Scientist: The target is a DUF7352 domain-containing protein from a Bacteroidales bacterium: MKKIYKYTLQIEDKQTLKLPEGSKILSVAEQNNSIVLYALVNTATENVEHVSILIHGTGHPADDVEDYTFLGTVKLYGGDLMFHVFYKKI

The starting antibody Fv, numbered sequentially along each chain (HC and LC), is: VH: EVQLLESGGGVVQPGGSLRLSCAASGFEFSDYENNWVRQAPGRGLEWVSAIINEEDNTYYADSVKGRFTISRDNSKNTLYLQMNSLRAEDTAVYYCAKFQLYDNSSNDDEDRDYWGQGTLVTVSS VL: DIVMTQSPLSLPVTPGEPASISCRSSQSLLGRDGTNYVDWYLQKPGQSPQLLIYLDDNRASGVPDRFSGSGSGTDFTLKISRVEAEDVGVYYCMQNFSMRLTFGQGTRLEIK

Predicted complex (target, then binder):
């Protein structure tokens, strides 16, 4: 059976997320001044993938995103801060 | 500054119940994978259960499935393990652990696994 | 469940000499991304476990470079190039390929 699960991210330049193997990363959104990632996961597998996540603010250095996939932009704190989220399955 | 503090261990008869608690500071349980791992006296590590973000996103070792329930109270930032129908082989130190801390590029942020000190559960008649 | 089998289970070592610990998994831990999903932990006497190596060959923060990991699919090795007194403890491999984690039996490293 497949489900859409939420994974709350830390507001950090780089972090690693563990997802069920074969998950499809869907989107990011703001929730309670946090960034959440939604993924379509297969609950029948117990194998995992590790996903590297980059988060950068507008205008900040982003040289490290070249081999990452852009996921989305999230507005925090009433629109005062814009964060751009990237991922790479590792 | 991340701290995990287990409590609720003790001596209980076979068939009895205990609820373990793990209070966290320095991070939010709801944001990460949270685990119980146990170690019987003089034995190796055995993973018991995990909960990841969503309350129904839970996993159990076969040895405890149907008897143990992992849960979380986000308002108290506390992880729980409800242990029912306890058996002698459940005797162990139970650790609360936060896995999934790899590759943090932040300056002084050190992301790595964190473990509590453990709480002893003894099941004997 | 994925079975992790460690060898040796007991490893006496003379200080300053190398040590090597093997771990074999009952199935491949190689993900589609080419990563081997095996981690290594050390439990020092009287302490909780601590992460040493993650994803086969990456040292955790603060771990000395005398520790290294390597492996292929089902066979993994932790090496200590020069054992020091503070390295005494029990070493565990753990697979992180499944949502249901499993540890090896442990290798007790002790000074001769």
């Amino acid at each position: 059976m497949k489900k859409i699960y939420k994974y709350t991210l830390q507001i950090e330049d780089k972090q690693t997320l563990k997802l069920p193997e074969g998950s499809k990363i869907l989107s990011v959104a703001e929730q309670n001044n946090s960034i959440v990632l939604y993924a379509l996961v297969n609950t029948a597998t117990e194998n995992v993938e590790h996903v590297s996540i980059l988060i950068h603010g507008t205008g900040h250095p982003a040289d490290d995103v070249e081999d990452y996939t852009f996921l989305g932009t999230v507005k925090l704190y009433g629109g005062d801060l814009m964060f751009h989220v990237f991922y790479k399955k590792i | 500054e991340v701290q995990l503090l287990e409590s609720g261990g003790g001596v209980v008869q076979p068939g009895g119940s205990l609820r373990l608690s793990c209070a966290a500071s320095g991070f939010e349980f709801s944001d990460y994978e949270n685990n119980w791992v146990r170690q019987a006296p003089g034995r190796g590590l055995e993973w018991v259960s995990a909960i990841i973000n969503e309350e129904d996103n839970t996993y159990y070792a076969d040895s405890v499935k149907g008897r143990f329930t992992i849960s979380r109270d986000n308002s108290k930032n506390t992880l729980y393990l409800q242990m029912n129908s306890l058996r002698a082989e459940d005797t162990a130190v139970y650790y609360c652990a936060k896995f999934q801390l790899y590759d943090n590029s932040s300056n002084d942020d050190e992301d790595r696994d964190y473990w509590g000190q453990g709480t002893l559960v003894t099941v004997s008649s | 469940d994925i079975v992790m089998t460690q060898s040796p289970l007991s490893l006496p070592v003379t200080p300053g000499e190398p040590a090597s610990i093997s771990c074999r998994s009952s199935q491949s831990l190689l993900g589609r991304d080419g990563t081997n999903y095996v981690d290594w932990y050390l439990q020092k006497p009287g302490q909780s476990p601590q992460l040493l190596i993650y994803l086969d060959d990456n040292r955790a923060s603060g771990v000395p470079d005398r520790f290294s990991g390597s492996g292929s699919g089902t066979d993994f090795t932790l090496k200590i190039s020069r054992v020091e007194a503070e390295d005494v403890g029990v070493y565990y491999c753990m697979q992180n390929f499944s949502m249901r984690l499993t540890f090896g039996q442990g290798t007790r490293l002790e000074i001769k």

All structures and outcomes here are computed predictions, untested by experiment.

The first candidate swaps HC L to N at position 101 and LC Y to F at position 37. What happens?

Colleague: HC L101 in CDR-H3 has no stable contact, while LC Y37 in CDR-L1 rests on target H50. The pair brings a predicted gain and becomes the parent sequence. N101 grazes target Q15 and T16, and F37 packs against T16 and H50. Dropping the hydroxyl may help the ring settle, though either swap could be responsible.

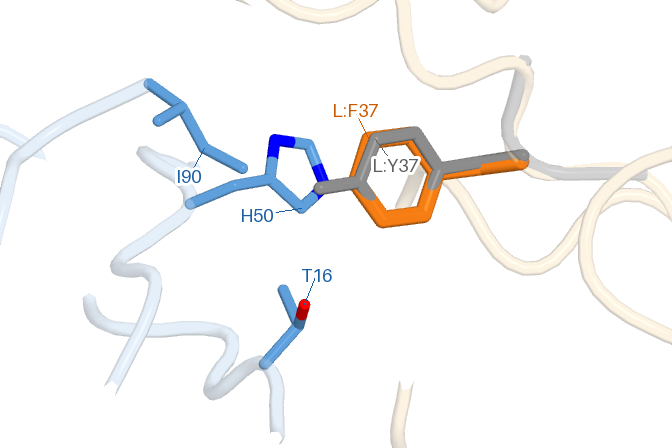
LC Y to F at position 37, old side chain gray and new orange, with target T16, H50 and I90 in blue. In every panel, a dashed line is a polar contact in that particular model; the text counts only contacts that most of the models share.

Scientist: What about HC N to S at position 57 with Y to D at position 102?

Colleague: N57 in CDR-H2 leans on target Y5, and Y102 brushes target K14, Q15 and T16. Predicted binding is far weaker. No reliable pose emerges, so contacts cannot explain why.

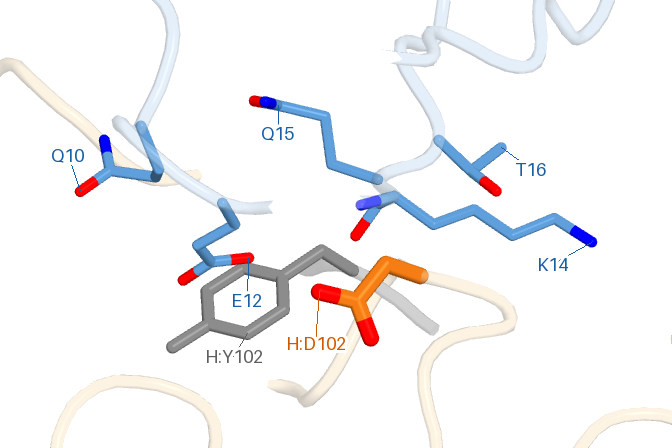
HC Y to D at position 102, near target Q10, E12, K14, Q15 and T16.

Scientist: And HC D to L at position 56 with LC F to M at position 37?

Colleague: HC D56 forms a salt bridge with target K3 and a hydrogen bond with Y5, while LC F37 rests on target T16 and H50. The predicted loss is large. L56 holds nothing steadily, and M37 trades T16 for I90. Losing the charge pair plausibly contributes.

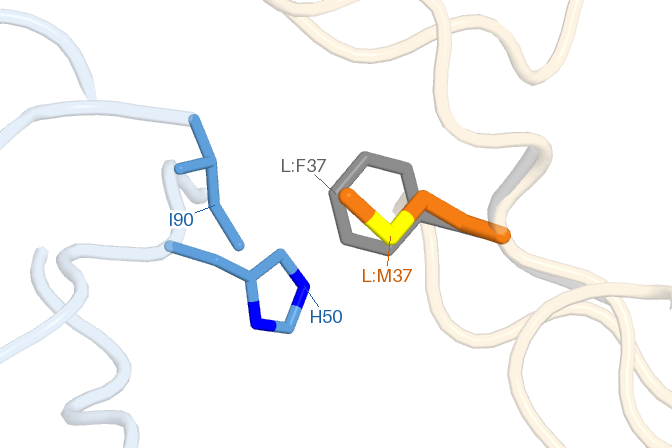
LC F to M at position 37, near target H50 and I90.

Scientist: Suppose HC takes D to W at position 56 and Y to G at position 102.

Colleague: D56 holds target K3 and Y5, whereas Y102 only skims the K14 to T16 stretch. Predicted binding falls sharply. W56 packs on Y5 but cannot replace the salt bridge, and G102 hardly reaches T16. Glycine may also loosen the loop.

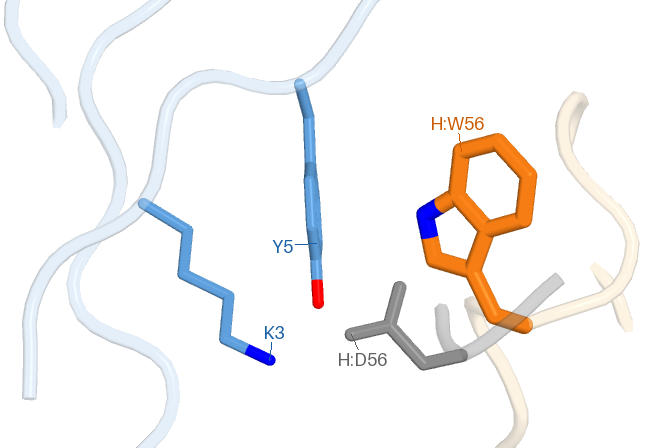
HC D to W at position 56, near target K3 and Y5.

Scientist: How about HC Y to T at position 102 alone?

Colleague: Replacing that lightly touching tyrosine gives a predicted gain, and a new parent sequence. T102 packs against target Q10 and E12, and HC D103 gains a backbone hydrogen bond with target K14. The compact polar side chain probably lets CDR-H3 sit closer.

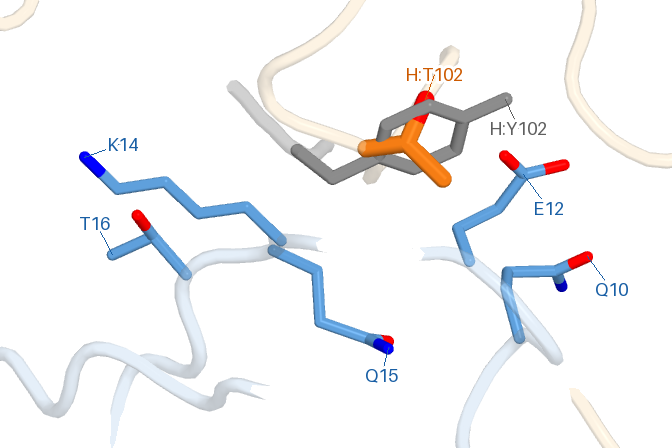
HC Y to T at position 102, near target Q10, E12, K14, Q15 and T16.

Scientist: Next is HC Y to T at position 32 with LC F to Y at position 37.

Colleague: HC Y32 in CDR-H1 hydrogen-bonds to target Q10, and LC F37 covers target T16 and H50. Predicted binding is weaker. Y37 keeps both contacts, but T32 seems too short to reach Q10, and HC D103 loses its backbone bond to target K14.

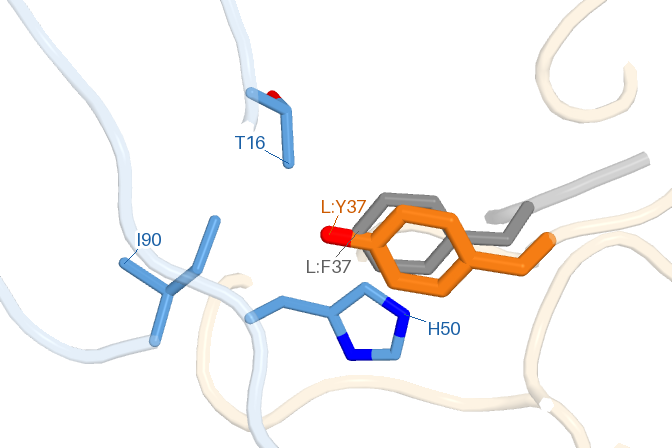
LC F to Y at position 37, near target T16, H50 and I90.

Scientist: What of HC E to L at position 54 and Y to L at position 59?

Colleague: E54 lies against target Y5, and Y59 grazes target P20. There is a large predicted loss. L54 still meets Y5, but L59 has no lasting contact, and HC I52 and N53 lose contacts with target K6, Y7 and T8. CDR-H2 apparently shifts.

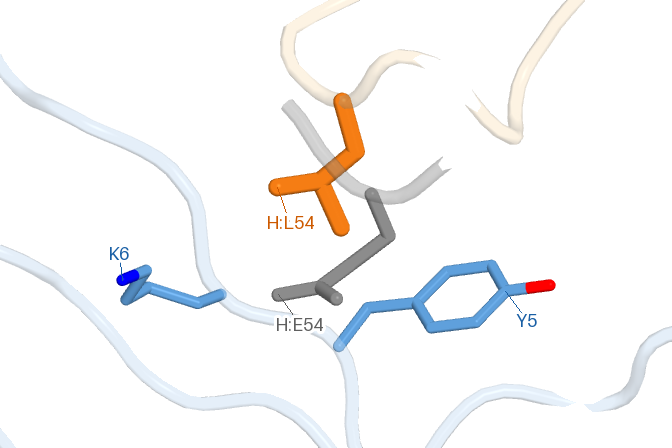
HC E to L at position 54, near target Y5 and K6.

Scientist: And HC N to L at position 57 with LC R to S at position 32?

Colleague: HC N57 touches target Y5, while LC R32 packs on target K89 and I90 and hydrogen-bonds to the K89 backbone. Predicted binding weakens. L57 adds P20, and S32 keeps only I90. HC I52 and N53 again lose contacts, which may outweigh the added packing.

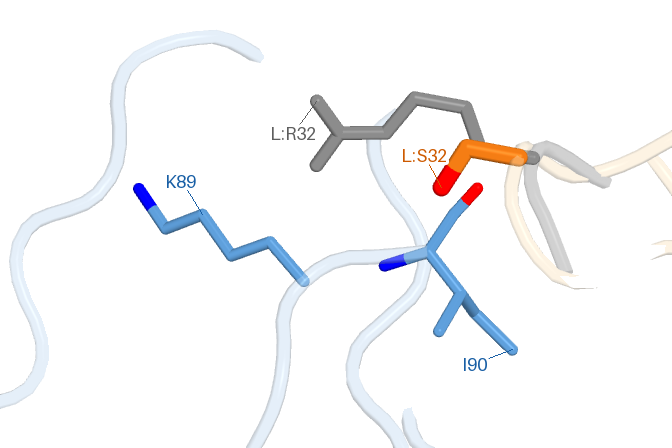
LC R to S at position 32, near target K89 and I90.

Scientist: What does HC D to Y at position 56 do by itself?

Colleague: D56 pairs with target K3 and bonds to Y5. The swap causes a large predicted loss. Y56 packs on Y5 and hydrogen-bonds to the K6 backbone, but the salt bridge goes, along with neighboring packing. This suggests the small, acidic side chain anchors the loop.

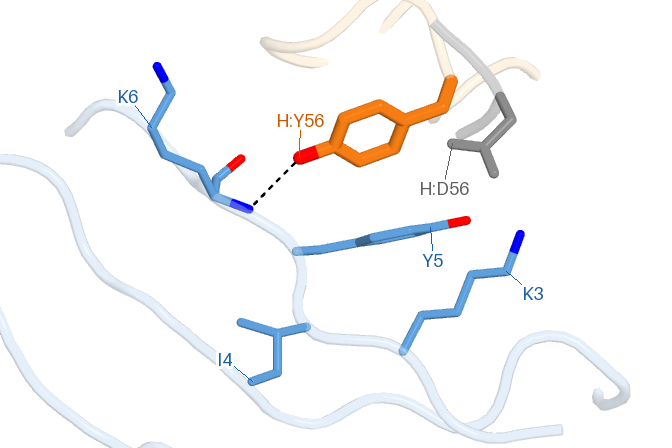
HC D to Y at position 56, near target K3, I4, Y5 and K6.

Scientist: Consider HC S to K at position 106 with LC T to I at position 35.

Colleague: HC S106 hydrogen-bonds to target E12, and LC T35 skims target I90. The result is a predicted loss. K106 merely grazes target D13, and I35 adds no packing. The bond to E12 and HC D103's backbone bond to target K14 both disappear, possibly explaining it.

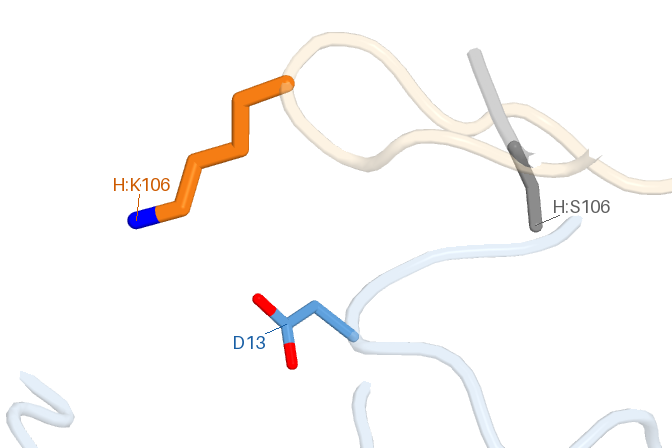
HC S to K at position 106, near target D13.

Scientist: How does HC D to S at position 111 fare with LC F to P at position 97?

Colleague: HC D111 sits near the like-charged target E12. LC F97 in CDR-L3 packs on target H50 and bonds to it through its own backbone. Predicted binding is much weaker. S111 removes the repulsion, but P97 bonds to V48 instead, and HC N53 lets go of target T8. Proline, lacking both the aromatic ring and a backbone NH, is the likelier cause.

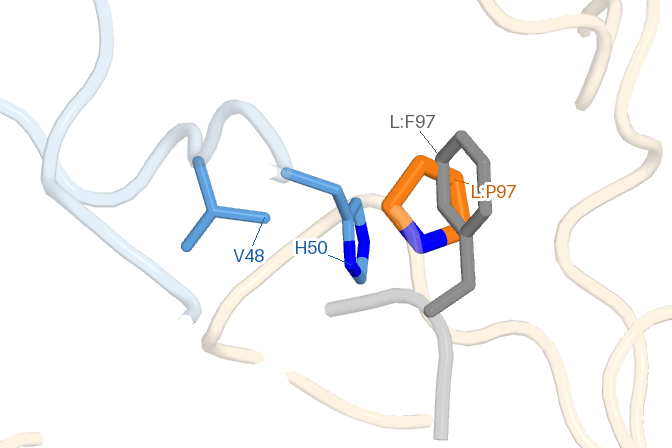
LC F to P at position 97, near target V48 and H50.

Scientist: Then HC N to V at position 57 with D to H at position 103?

Colleague: N57 rests on target Y5, and D103 engages target K14, Q15 and T16. The predicted loss is steep. V57 keeps Y5, and H103 keeps bonds to K14 and T16 but sheds its packing. HC I52 and N53 also lose contacts, so either loop could be at fault.

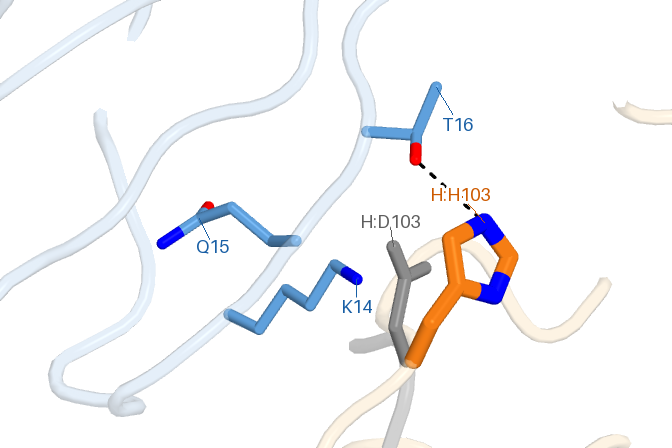
HC D to H at position 103, near target K14, Q15 and T16.

Scientist: What about just HC E to W at position 54?

Colleague: E54 packs on target Y5. Predicted binding comes out weaker. W54 covers both Y5 and Y7, but HC I52 loses Y7 and HC D56 loses its salt bridge to target K3. The hydrophobic replacement appears to displace its neighbors.

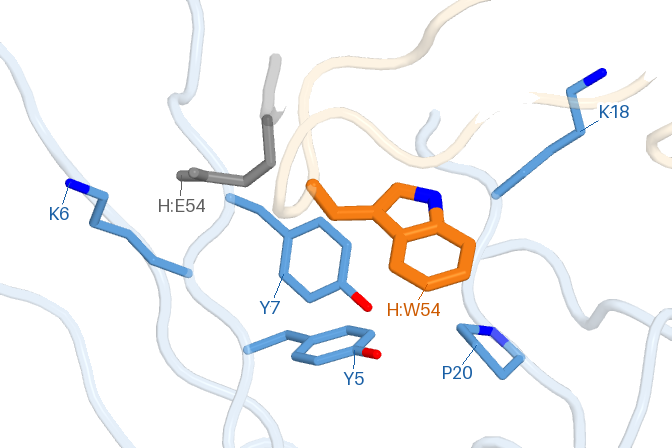
HC E to W at position 54, near target Y5, K6, Y7, K18 and P20.

Scientist: And HC D to A at position 103 with LC G to V at position 31?

Colleague: HC D103 hydrogen-bonds to target K14 and T16, while LC G31 scarcely meets target I90. This yields a predicted gain and becomes the parent sequence. A103 makes a backbone bond with T16, HC N104 picks up target E12, and V31 packs against target H50 and I90. That nonpolar packing may help offset lost contacts, including HC Y32 with target Q10, but neither swap is isolated.

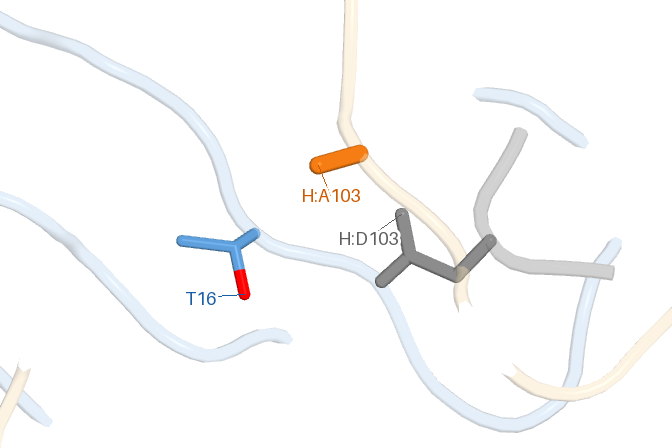
HC D to A at position 103, near target T16.

Scientist: Suppose HC takes Q to N at position 100 and A to N at position 103.

Colleague: Q100 brushes target Q10, and A103 bonds to the target T16 backbone. Predicted binding is about the same, so the parent sequence stays. N100 makes no stable contact, while N103 touches K14 and Q15 and hydrogen-bonds to T16. Extra polar contacts may only repay the cost of shedding water.

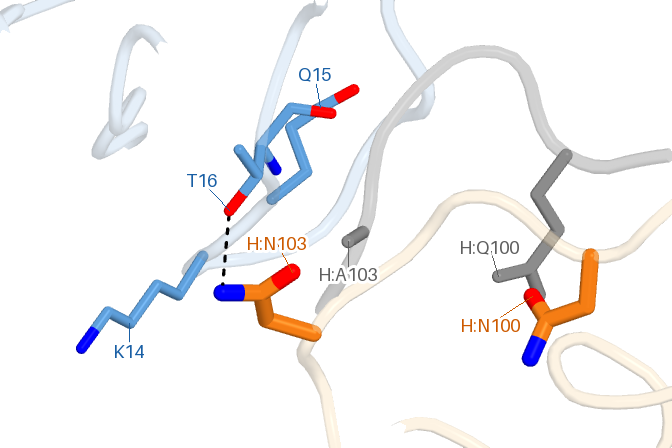
HC A to N at position 103 and Q to N at position 100, with target K14, Q15 and T16.

Scientist: What about HC S to K at position 106 alone?

Colleague: In this parent sequence S106 has no steady partner. Predicted binding hardly changes, and the swap is not kept. K106 grazes target E12 without a salt bridge, and HC N104 loses its bond there. The earlier loss may therefore reflect the LC swap or the different parent sequence.

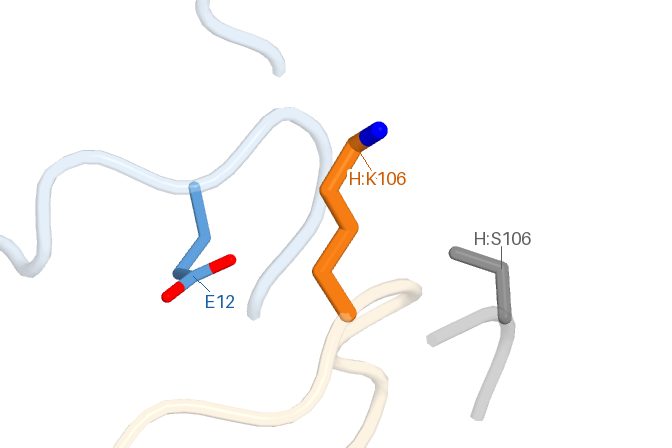
HC S to K at position 106, near target E12.

Scientist: And HC Q to N at position 100 with LC F to E at position 97?

Colleague: HC Q100 skims target Q10, while LC F97 packs on target V48 and H50, with a backbone bond to H50. Predicted binding stays level, and neither swap is adopted. N100 hydrogen-bonds to Q10, and E97 loses V48 but keeps H50. Compared with proline, this hints that the backbone bond matters more than the ring.

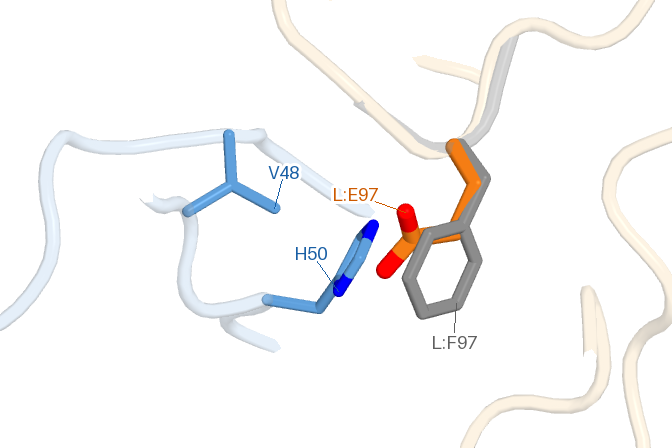
LC F to E at position 97, near target V48 and H50.

Scientist: Which design is best overall?

Colleague: The one carrying HC N101, T102 and A103 with LC V31 and F37, a large predicted gain over the start, with a confidently modelled interface: VH: EVQLLESGGGVVQPGGSLRLSCAASGFEFSDYENNWVRQAPGRGLEWVSAIINEEDNTYYADSVKGRFTISRDNSKNTLYLQMNSLRAEDTAVYYCAKFQNTANSSNDDEDRDYWGQGTLVTVSS VL: DIVMTQSPLSLPVTPGEPASISCRSSQSLLVRDGTNFVDWYLQKPGQSPQLLIYLDDNRASGVPDRFSGSGSGTDFTLKISRVEAEDVGVYYCMQNFSMRLTFGQGTRLEIK

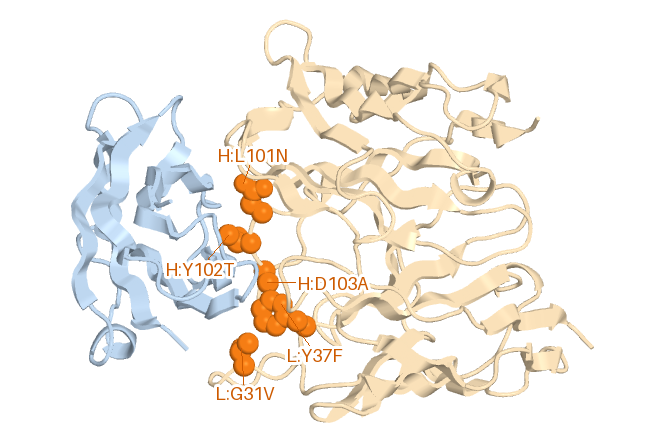
The final complex, target pale blue and binder pale orange, with changed side chains as orange spheres.

Scientist: What does this target want from a binder?

Colleague: The predictions favor an intact CDR-H2 against target K3 to T8, with acidic HC D56 pairing with K3, I52 packing on Y7 and N53 hydrogen-bonding to T8. In CDR-H3 they favor compact residues: polar HC N101 reaches the target T8 backbone, T102 bonds to target Q10 and Q15, and A103 pairs with the T16 backbone.

Nonpolar LC V31 and F37 suit the target surface around H50, and LC M99 packs along target K18 to P20 and V48. Basic HC K65 and LC R100 complement target E46. The predictions argue against large hydrophobic residues at HC 54 and 56 and, less certainly because those swaps come paired, against changing HC N57 or placing proline at LC 97.